Student: The target is the HicA-like toxin of a HicAB toxin-antitoxin system from Chromatiaceae: MMVSTNPDVRALVRWALKQYPWLCLEPGSKHWRLRSERSQDFTPIPVSPSEFKVVKQLRAQIRRLAQQGRGLIDSKRR

The starting nanobody, numbered sequentially along its chain, is: QVQLVESGGGLVQAGGSLRLSCAASGNIASISEMGWYRQTPGSQRELVATIAVIGGEFAGNTNYVDSVKGRFTISGDNAKNTVYLQMSSLKPEDTAVYYCNLKQYLLRDYIKISYWGQGTQVTVSS

Computed backbone of the complex, before any changes:
Amino acid sequence: MMVSTNPDVRALVRWALKQYPWLCLEPGSKHWRLRSERSQDFTPIPVSPSEFKVVKQLRAQIRRLAQQGRGLIDSKRR
Amino acid sequence: QVQLVESGGGLVQAGGSLRLSCAASGNIASISEMGWYRQTPGSQRELVATIAVIGGEFAGNTNYVDSVKGRFTISGDNAKNTVYLQMSSLKPEDTAVYYCNLKQYLLRDYIKISYWGQGTQVTVSS
Repeated sequence: MMVSTNPDVRALVRWALKQYPWLCLEPGSKHWRLRSERSQDFTPIPVSPSEFKVVKQLRAQIRRLAQQGRGLIDSKRR
Repeated sequence: QVQLVESGGGLVQAGGSLRLSCAASGNIASISEMGWYRQTPGSQRELVATIAVIGGEFAGNTNYVDSVKGRFTISGDNAKNTVYLQMSSLKPEDTAVYYCNLKQYLLRDYIKISYWGQGTQVTVSS
């Protein structure tokens, strides 16, 4: 299974799934998605990003996704 | 890829029963869990019931939302890769679109993948 052709994106997604157990991958129409089981929001995963900034932007998106709703409560308790 | 096909929804009077089915096909290796969720317009999708899959077999490890305990039963058929939700003593508040869910856990990489069915409407009239 390949969620992106970019190895930095693949590594970031693997890290996120380990770091945030409430995130899962799911298929979308054009992109794989990271979905939060807590907030039920998602962020699409770029298939073939060409810019260095895209990986940095994706990291920020993942952090926001993981911390929405019930994740904010968990973050404050640690 | 995995495909999930739900069936068994419909219209039923309060106090009645329905049995939902969800057949899984495709690359179904490493299934860790299957379950049912439901959603009404304007609300988030709610967990209804889950069943664990251990060693490729449906296990007795089940979980239910409190509002359906004693009324709904989740079960599986290993030979058909199919999960069922037996719904009894149905109430109007059980009216929703019911979605089948399948989770794969790729243990080595901590990758959890979630697949959803198309949904089946259950309508309970008073």

Tutor: All structures and changes in binding here are computed predictions, not measurements.

Student: What does p.Asp109Tyr+p.Tyr110Asn+p.Ile111Thr do to the binder?

Tutor: This candidate is predicted to bind more weakly than the starting design, which remains our reference for comparison. In the binder's CDR3 loop, Asp109 rests against target Arg14, Tyr110 against Lys18, and Ile111 against Met1 and Leu17. The candidate has no reliable modelled pose, so its contacts are unknown, and the blame cannot be assigned to one substitution.

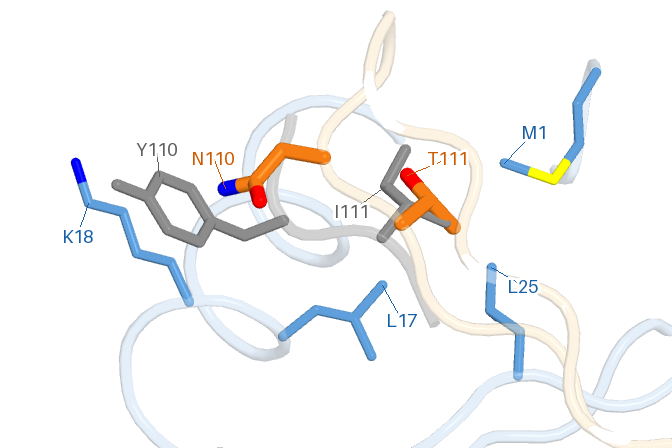
The p.Ile111Thr and p.Tyr110Asn substitutions near target Met1, Leu17, Lys18 and Leu25, with old side chains gray, new ones orange and target residues blue. Dashes in these pictures mark polar contacts in a single prediction; the text counts only contacts that most of the models share.

Student: What about p.Lys112Leu?

Tutor: It is expected to hurt. Lys112, also in CDR3, forms a salt bridge with target Glu37, hydrogen-bonds to the Pro21 backbone, touches Cys24 and pairs its backbone with Leu25. The leucine candidate cannot be placed with confidence. A hydrocarbon side chain offers neither charge nor hydrogen bonds, which probably explains the loss.

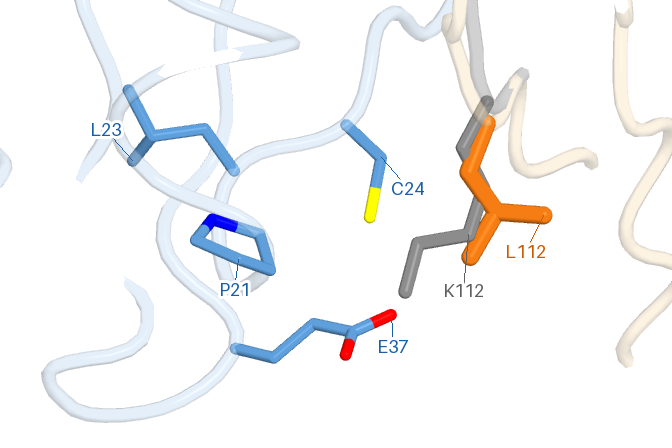
The p.Lys112Leu variant laid onto the reference pose, with target Pro21, Leu23, Cys24 and Glu37.

Student: How does p.Ser114Ile fare?

Tutor: Predicted binding is about the same, so the reference stays. Binder Ser114 lies against Cys24 on a target strand and hydrogen-bonds to Leu25, backbone to backbone. Isoleucine keeps both contacts and also reaches Glu26. However, the hydrogen bonds from binder framework residues Arg45 and Trp116 to target Gln40 and Glu26, respectively, disappear. Gain and loss may cancel.

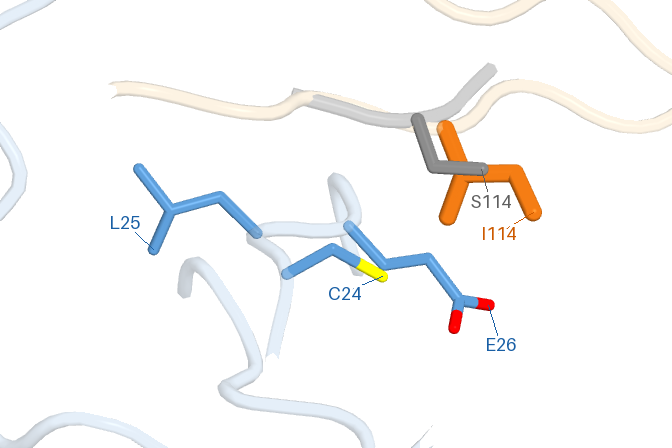
The p.Ser114Ile substitution beside target Cys24, Leu25 and Glu26.

Student: And p.Tyr115Asn?

Tutor: By the model, that candidate is less likely to bind. Tyr115, at the end of CDR3, leans on target Pro27, and with asparagine the pose becomes uncertain. Aromatic rings sit well against proline, so a small polar amide plausibly gives up useful contact surface.

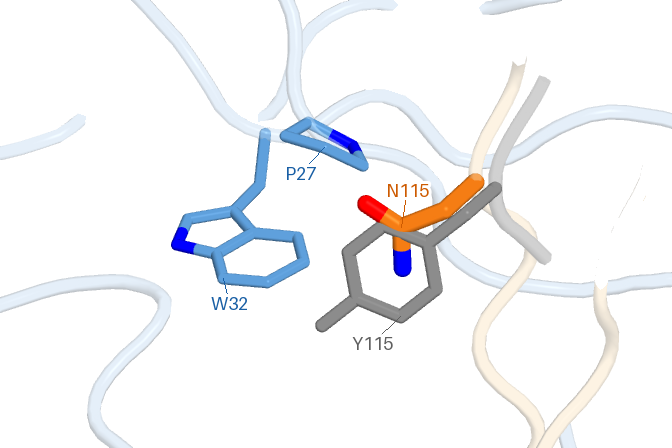
The p.Tyr115Asn substitution near target Pro27 and Trp32.

Student: What happens with p.Ile111Leu?

Tutor: It makes no appreciable difference to predicted binding and is not carried forward. Where isoleucine sits against target Met1 and Leu17, leucine only grazes them and Leu25. This nonpolar patch seems to accept either shape.

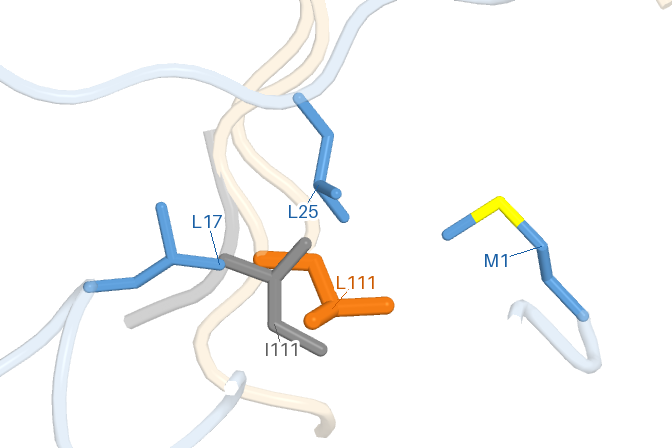
The p.Ile111Leu substitution with target Met1, Leu17 and Leu25.

Student: What is the prediction for p.Ser114Lys?

Tutor: It is predicted to destabilize the complex. Serine's contacts with target Cys24 and Leu25 give way to an unresolved pose. Since isoleucine is tolerated here, simply being larger than serine is unlikely to be the problem. Lysine's charge or long, flexible chain may suit this strand pairing poorly.

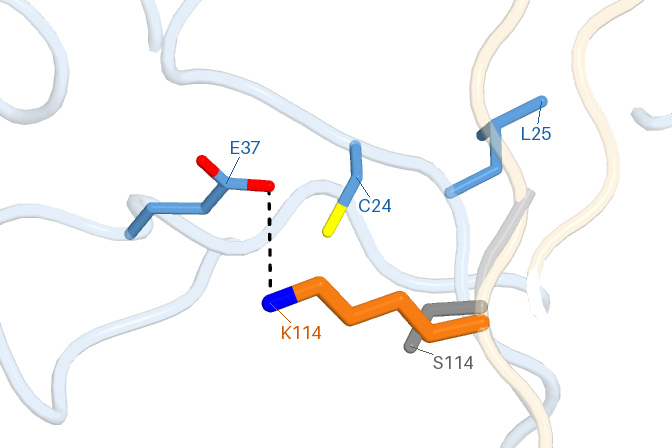
The p.Ser114Lys substitution near target Cys24, Leu25 and Glu37.

Student: How about p.Lys103Met+p.Lys112Phe+p.Tyr115Phe?

Tutor: The candidate is predicted to bind much more weakly, and no dependable pose emerges. In the reference, both CDR3 lysines form salt bridges with target Glu37, and neither replacement can do so. That is a likely cause, consistent with leucine at 112. Phe115 retains a ring that could meet target Pro27, but its own effect is not separated out.

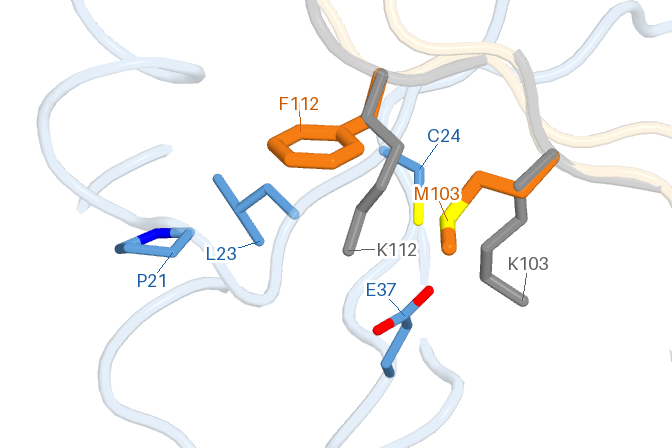
The p.Lys112Phe and p.Lys103Met substitutions laid onto the reference pose, with target Pro21, Leu23, Cys24 and Glu37.

Student: What does p.Tyr110Asn do alone?

Tutor: Predicted binding is essentially unchanged, and the reference keeps its tyrosine. That ring lies against Lys18 on the target helix, whereas asparagine just brushes Leu17 and Lys18. The ring therefore looks dispensable here, and the first candidate's loss probably involves its other substitutions.

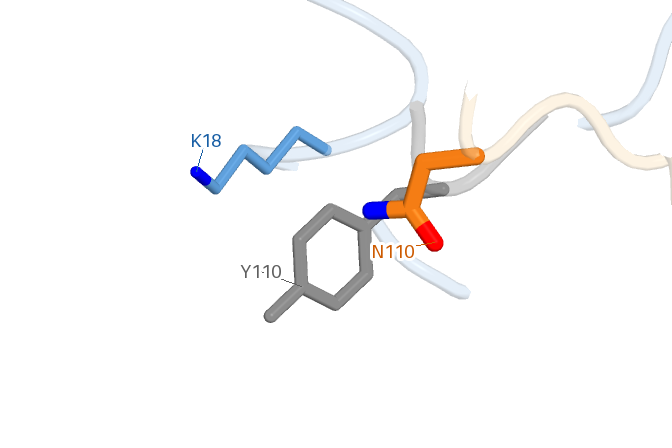
The p.Tyr110Asn substitution beside target Lys18.

Student: And p.Asp109Gly?

Tutor: The model expects it to hurt. Binder Asp109 touches target Arg14, while the glycine candidate has no trustworthy pose. Losing a negative charge near arginine could matter, as could the extra flexibility glycine gives a loop.

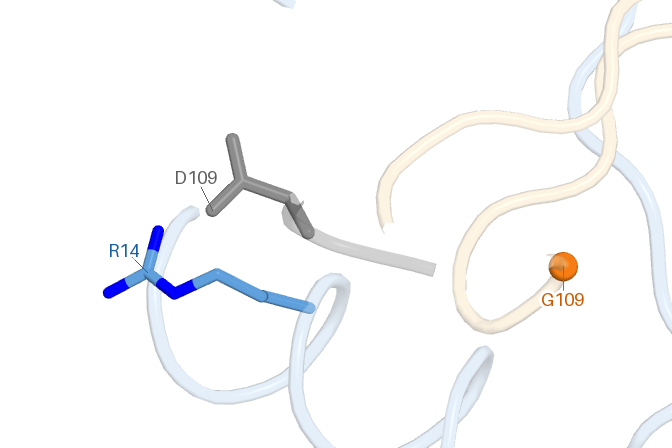
The p.Asp109Gly variant laid onto the reference pose, with target Arg14.

Student: What comes of p.Leu107Pro?

Tutor: It is predicted to bind more tightly and becomes the reference. Neither leucine nor proline at this CDR3 position makes a lasting contact with the target, and binder Ile111 even loses its contact with target Leu17. The contacts do not explain the gain. Proline restricts the backbone, so it might favor the loop's bound shape.

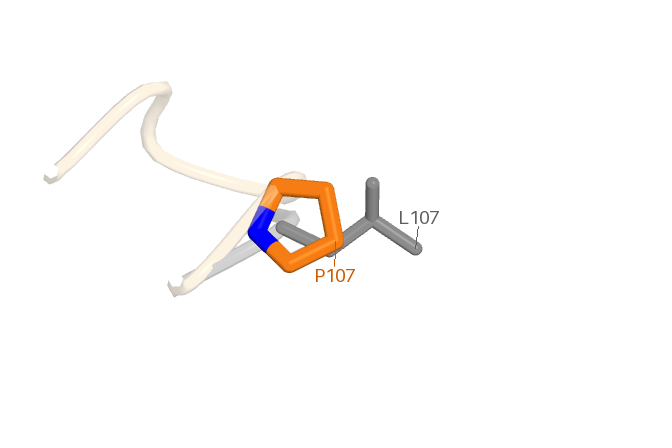
The p.Leu107Pro substitution, with no target residue close enough to be drawn.

Student: On that reference, what about p.Lys103Asn+p.Asp109Glu+p.Ile111Val?

Tutor: It is expected to hurt badly. In the reference, Lys103 pairs with target Glu37, Asp109 grazes Arg14 and Ile111 touches Met1; the candidate cannot be reliably positioned. As with methionine at 103, a large predicted loss accompanies removal of that positive charge. This suggests the salt bridge matters, though neither candidate isolates it.

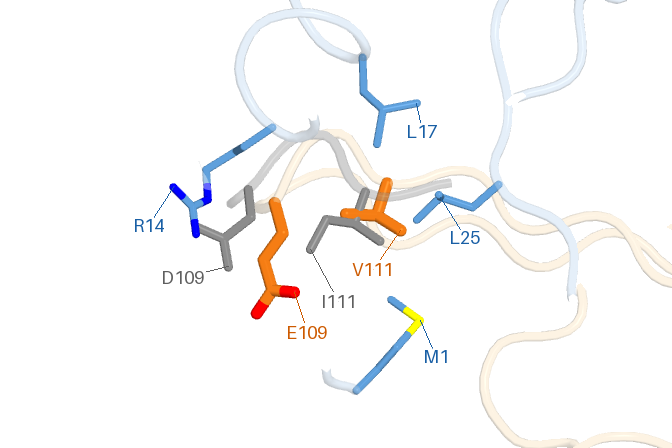
The p.Ile111Val and p.Asp109Glu substitutions near target Met1, Arg14, Leu17 and Leu25.

Student: How does p.Ile113Val compare?

Tutor: Weaker binding is predicted. Ile113 in CDR3 nestles against target Met1, Leu25 and Trp32, and valine reaches the same residues, so the contacts alone do not explain it. Valine is one carbon smaller and may fill this hydrophobic site less completely.

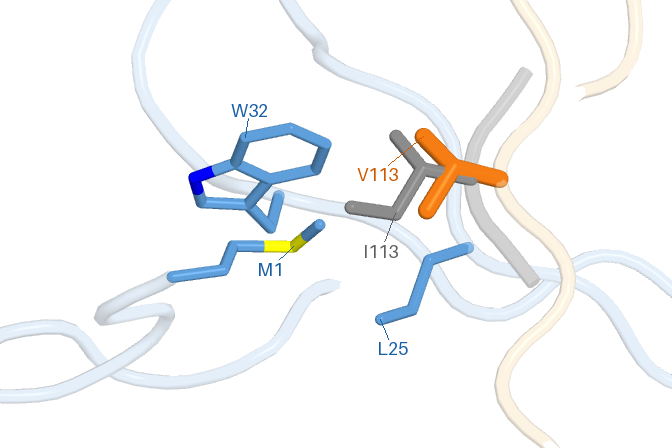
The p.Ile113Val substitution with target Met1, Leu25 and Trp32.

Student: And p.Asp109Tyr+p.Ile111Phe+p.Ile113Val?

Tutor: This candidate is less likely to bind, by the model, and its pose is uncertain. The original residues meet target Arg14, Met1 and the Met1, Leu25 and Trp32 cluster, respectively. Valine at 113 is already unfavorable alone, so we cannot tell whether either new aromatic ring adds to the loss.

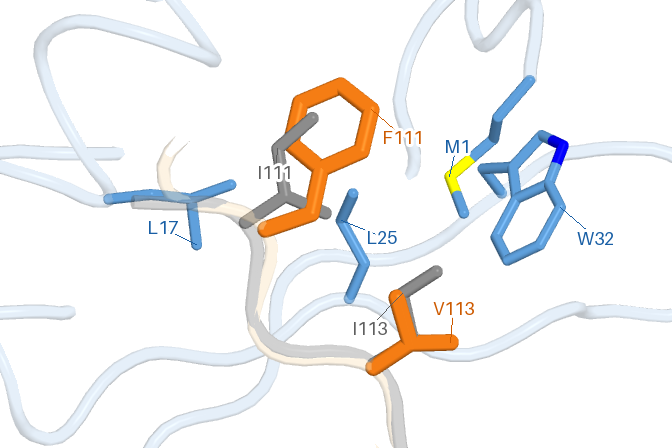
The p.Ile111Phe and p.Ile113Val substitutions near target Met1, Leu17, Leu25 and Trp32.

Student: What about p.Ser32Gly+p.Asp109Glu+p.Tyr110Gly?

Tutor: Together they are predicted to destabilize the complex. Binder position 32, in CDR1, has no persistent target contact either way, and Glu109 skims target Arg14 just as aspartate does. Gly110 trades tyrosine's contact with Lys18 for faint ones with Arg14, Leu17 and Lys18. Because asparagine is tolerated at 110, losing the ring seems an incomplete explanation. The glycines may loosen their loops, but no single cause is established.

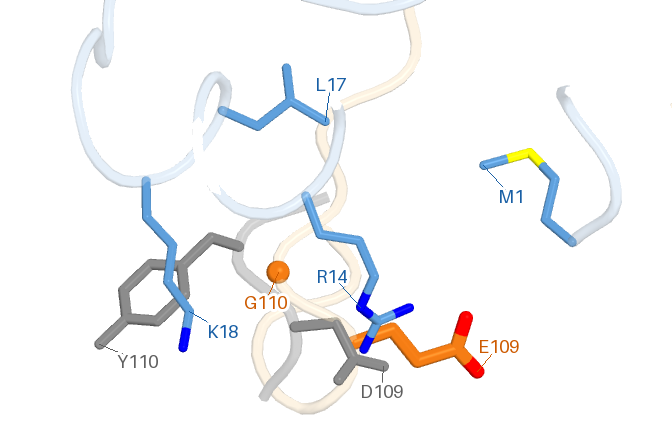
The p.Tyr110Gly and p.Asp109Glu substitutions with target Met1, Arg14, Leu17 and Lys18.

Student: What does p.Lys112Arg do?

Tutor: It is expected to help, and this candidate becomes the reference. Arginine gives up lysine's salt bridge with target Glu37 but keeps the Cys24 contact and the backbone pairing with Leu25. Its hydrogen bonding extends from the backbone of Pro21 to that of Leu17, Tyr20 and Leu23, and it lies against Leu17 and Pro21. Its broad guanidinium group can donate to several carbonyl oxygens at once, which likely suits this turn between the target's helix and strand. Leucine and phenylalanine offer no such donors.

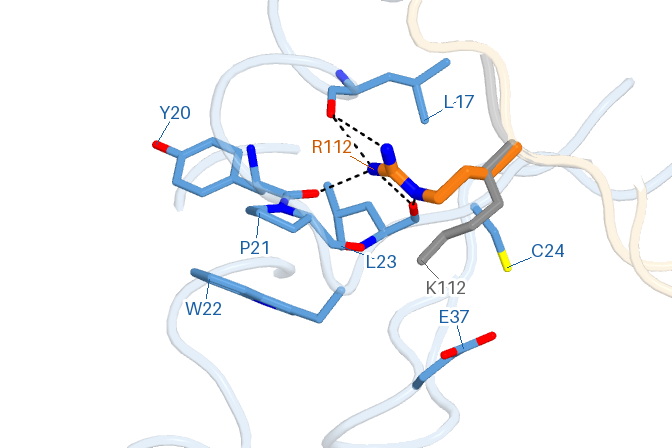
The p.Lys112Arg substitution with target Leu17, Tyr20, Pro21, Trp22, Leu23, Cys24 and Glu37.

Student: How does p.Glu57Arg+p.Leu106Tyr+p.Ile111Leu fare?

Tutor: The model predicts tighter binding, so all three enter the reference. Binder positions 57, in CDR2, and 106, in CDR3, make no sustained target contact before or after. Leu111 touches target Met1 as isoleucine does, while binder Tyr110 gains a contact with target Leu17. The loop may settle differently, but no substitution can take the credit; leucine at 111 is neutral alone in the starting design.

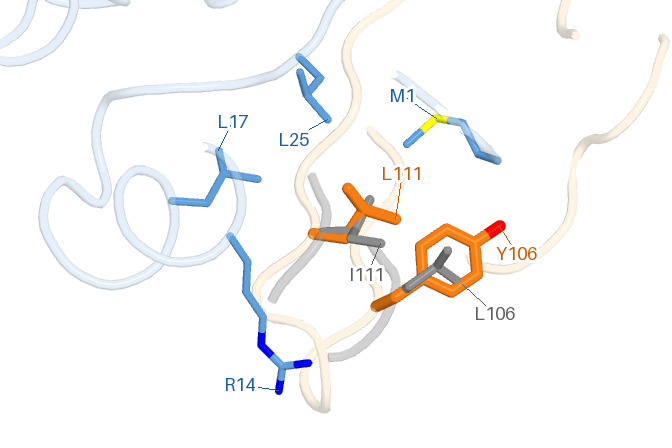
The p.Ile111Leu and p.Leu106Tyr substitutions with target Met1, Arg14, Leu17 and Leu25.

Student: And p.Tyr110Arg+p.Leu111Lys+p.Arg112Asn?

Tutor: That candidate is far less likely to bind, by the model, and has no convincing pose. Arg110 puts a positive charge where tyrosine meets target Leu17 and Lys18, and Lys111 puts another beside nonpolar Met1. Asn112 is probably too short to reproduce arginine's hydrogen bonds to the target backbone. Any of these could contribute.

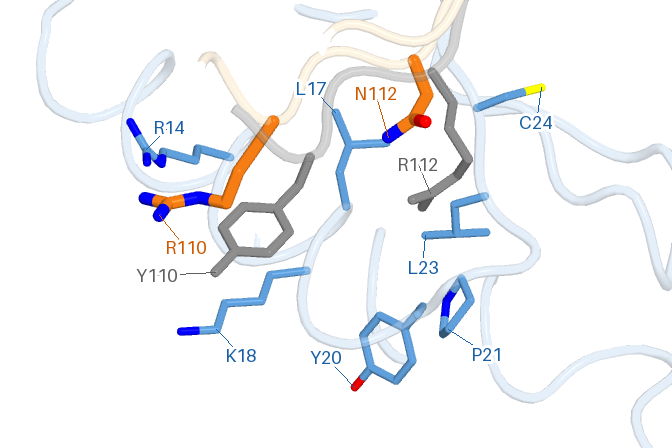
The p.Arg112Asn and p.Tyr110Arg substitutions laid onto the reference pose, with target Arg14, Leu17, Lys18, Tyr20, Pro21, Leu23 and Cys24.

Student: Which design is best overall?

Tutor: The one carrying p.Glu57Arg+p.Leu106Tyr+p.Leu107Pro+p.Ile111Leu+p.Lys112Arg, which is predicted to bind much more tightly than the start and has a confidently modelled interface. Its sequence is: QVQLVESGGGLVQAGGSLRLSCAASGNIASISEMGWYRQTPGSQRELVATIAVIGGRFAGNTNYVDSVKGRFTISGDNAKNTVYLQMSSLKPEDTAVYYCNLKQYYPRDYLRISYWGQGTQVTVSS

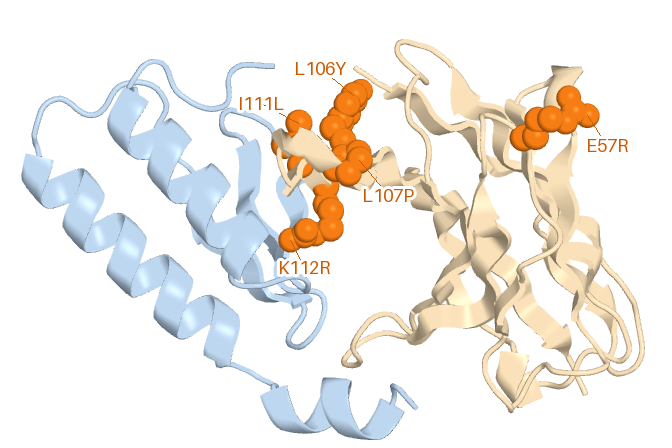
The whole final complex, with the target pale blue, the binder pale orange and side chains that differ from the start as orange spheres.

Student: What does this target want from a binder?

Tutor: The predictions favor a CDR3 that runs along the target's strand, with the backbones of binder residues 112 and 114 bonded to Leu25. They prefer arginine at 112, reaching the target backbone from Leu17 to Leu23, isoleucine at 113 against Met1, Leu25 and Trp32, and tyrosine at 115 against Pro27. They also support keeping Asp109, which forms a salt bridge with target Arg14 in the final design, and, less directly, Lys103 opposite Glu37. From the framework, Gln44, Arg45 and Trp116 add hydrogen bonds to target Ser39, Gln40 and Glu26, and Gln1 touches Trp32.

There is some latitude on the binder: leucine or isoleucine at 111, tyrosine or asparagine at 110, and serine or isoleucine at 114. Proline at 107 is favored without steadily touching the target. The predictions argue against a nonpolar residue at 112, valine at 113, lysine at 114, asparagine at 115 and glycine at 109. Removing the charge at 103 or adding positive charges at 110 and 111 also looks unfavorable, though that evidence comes only from combined substitutions.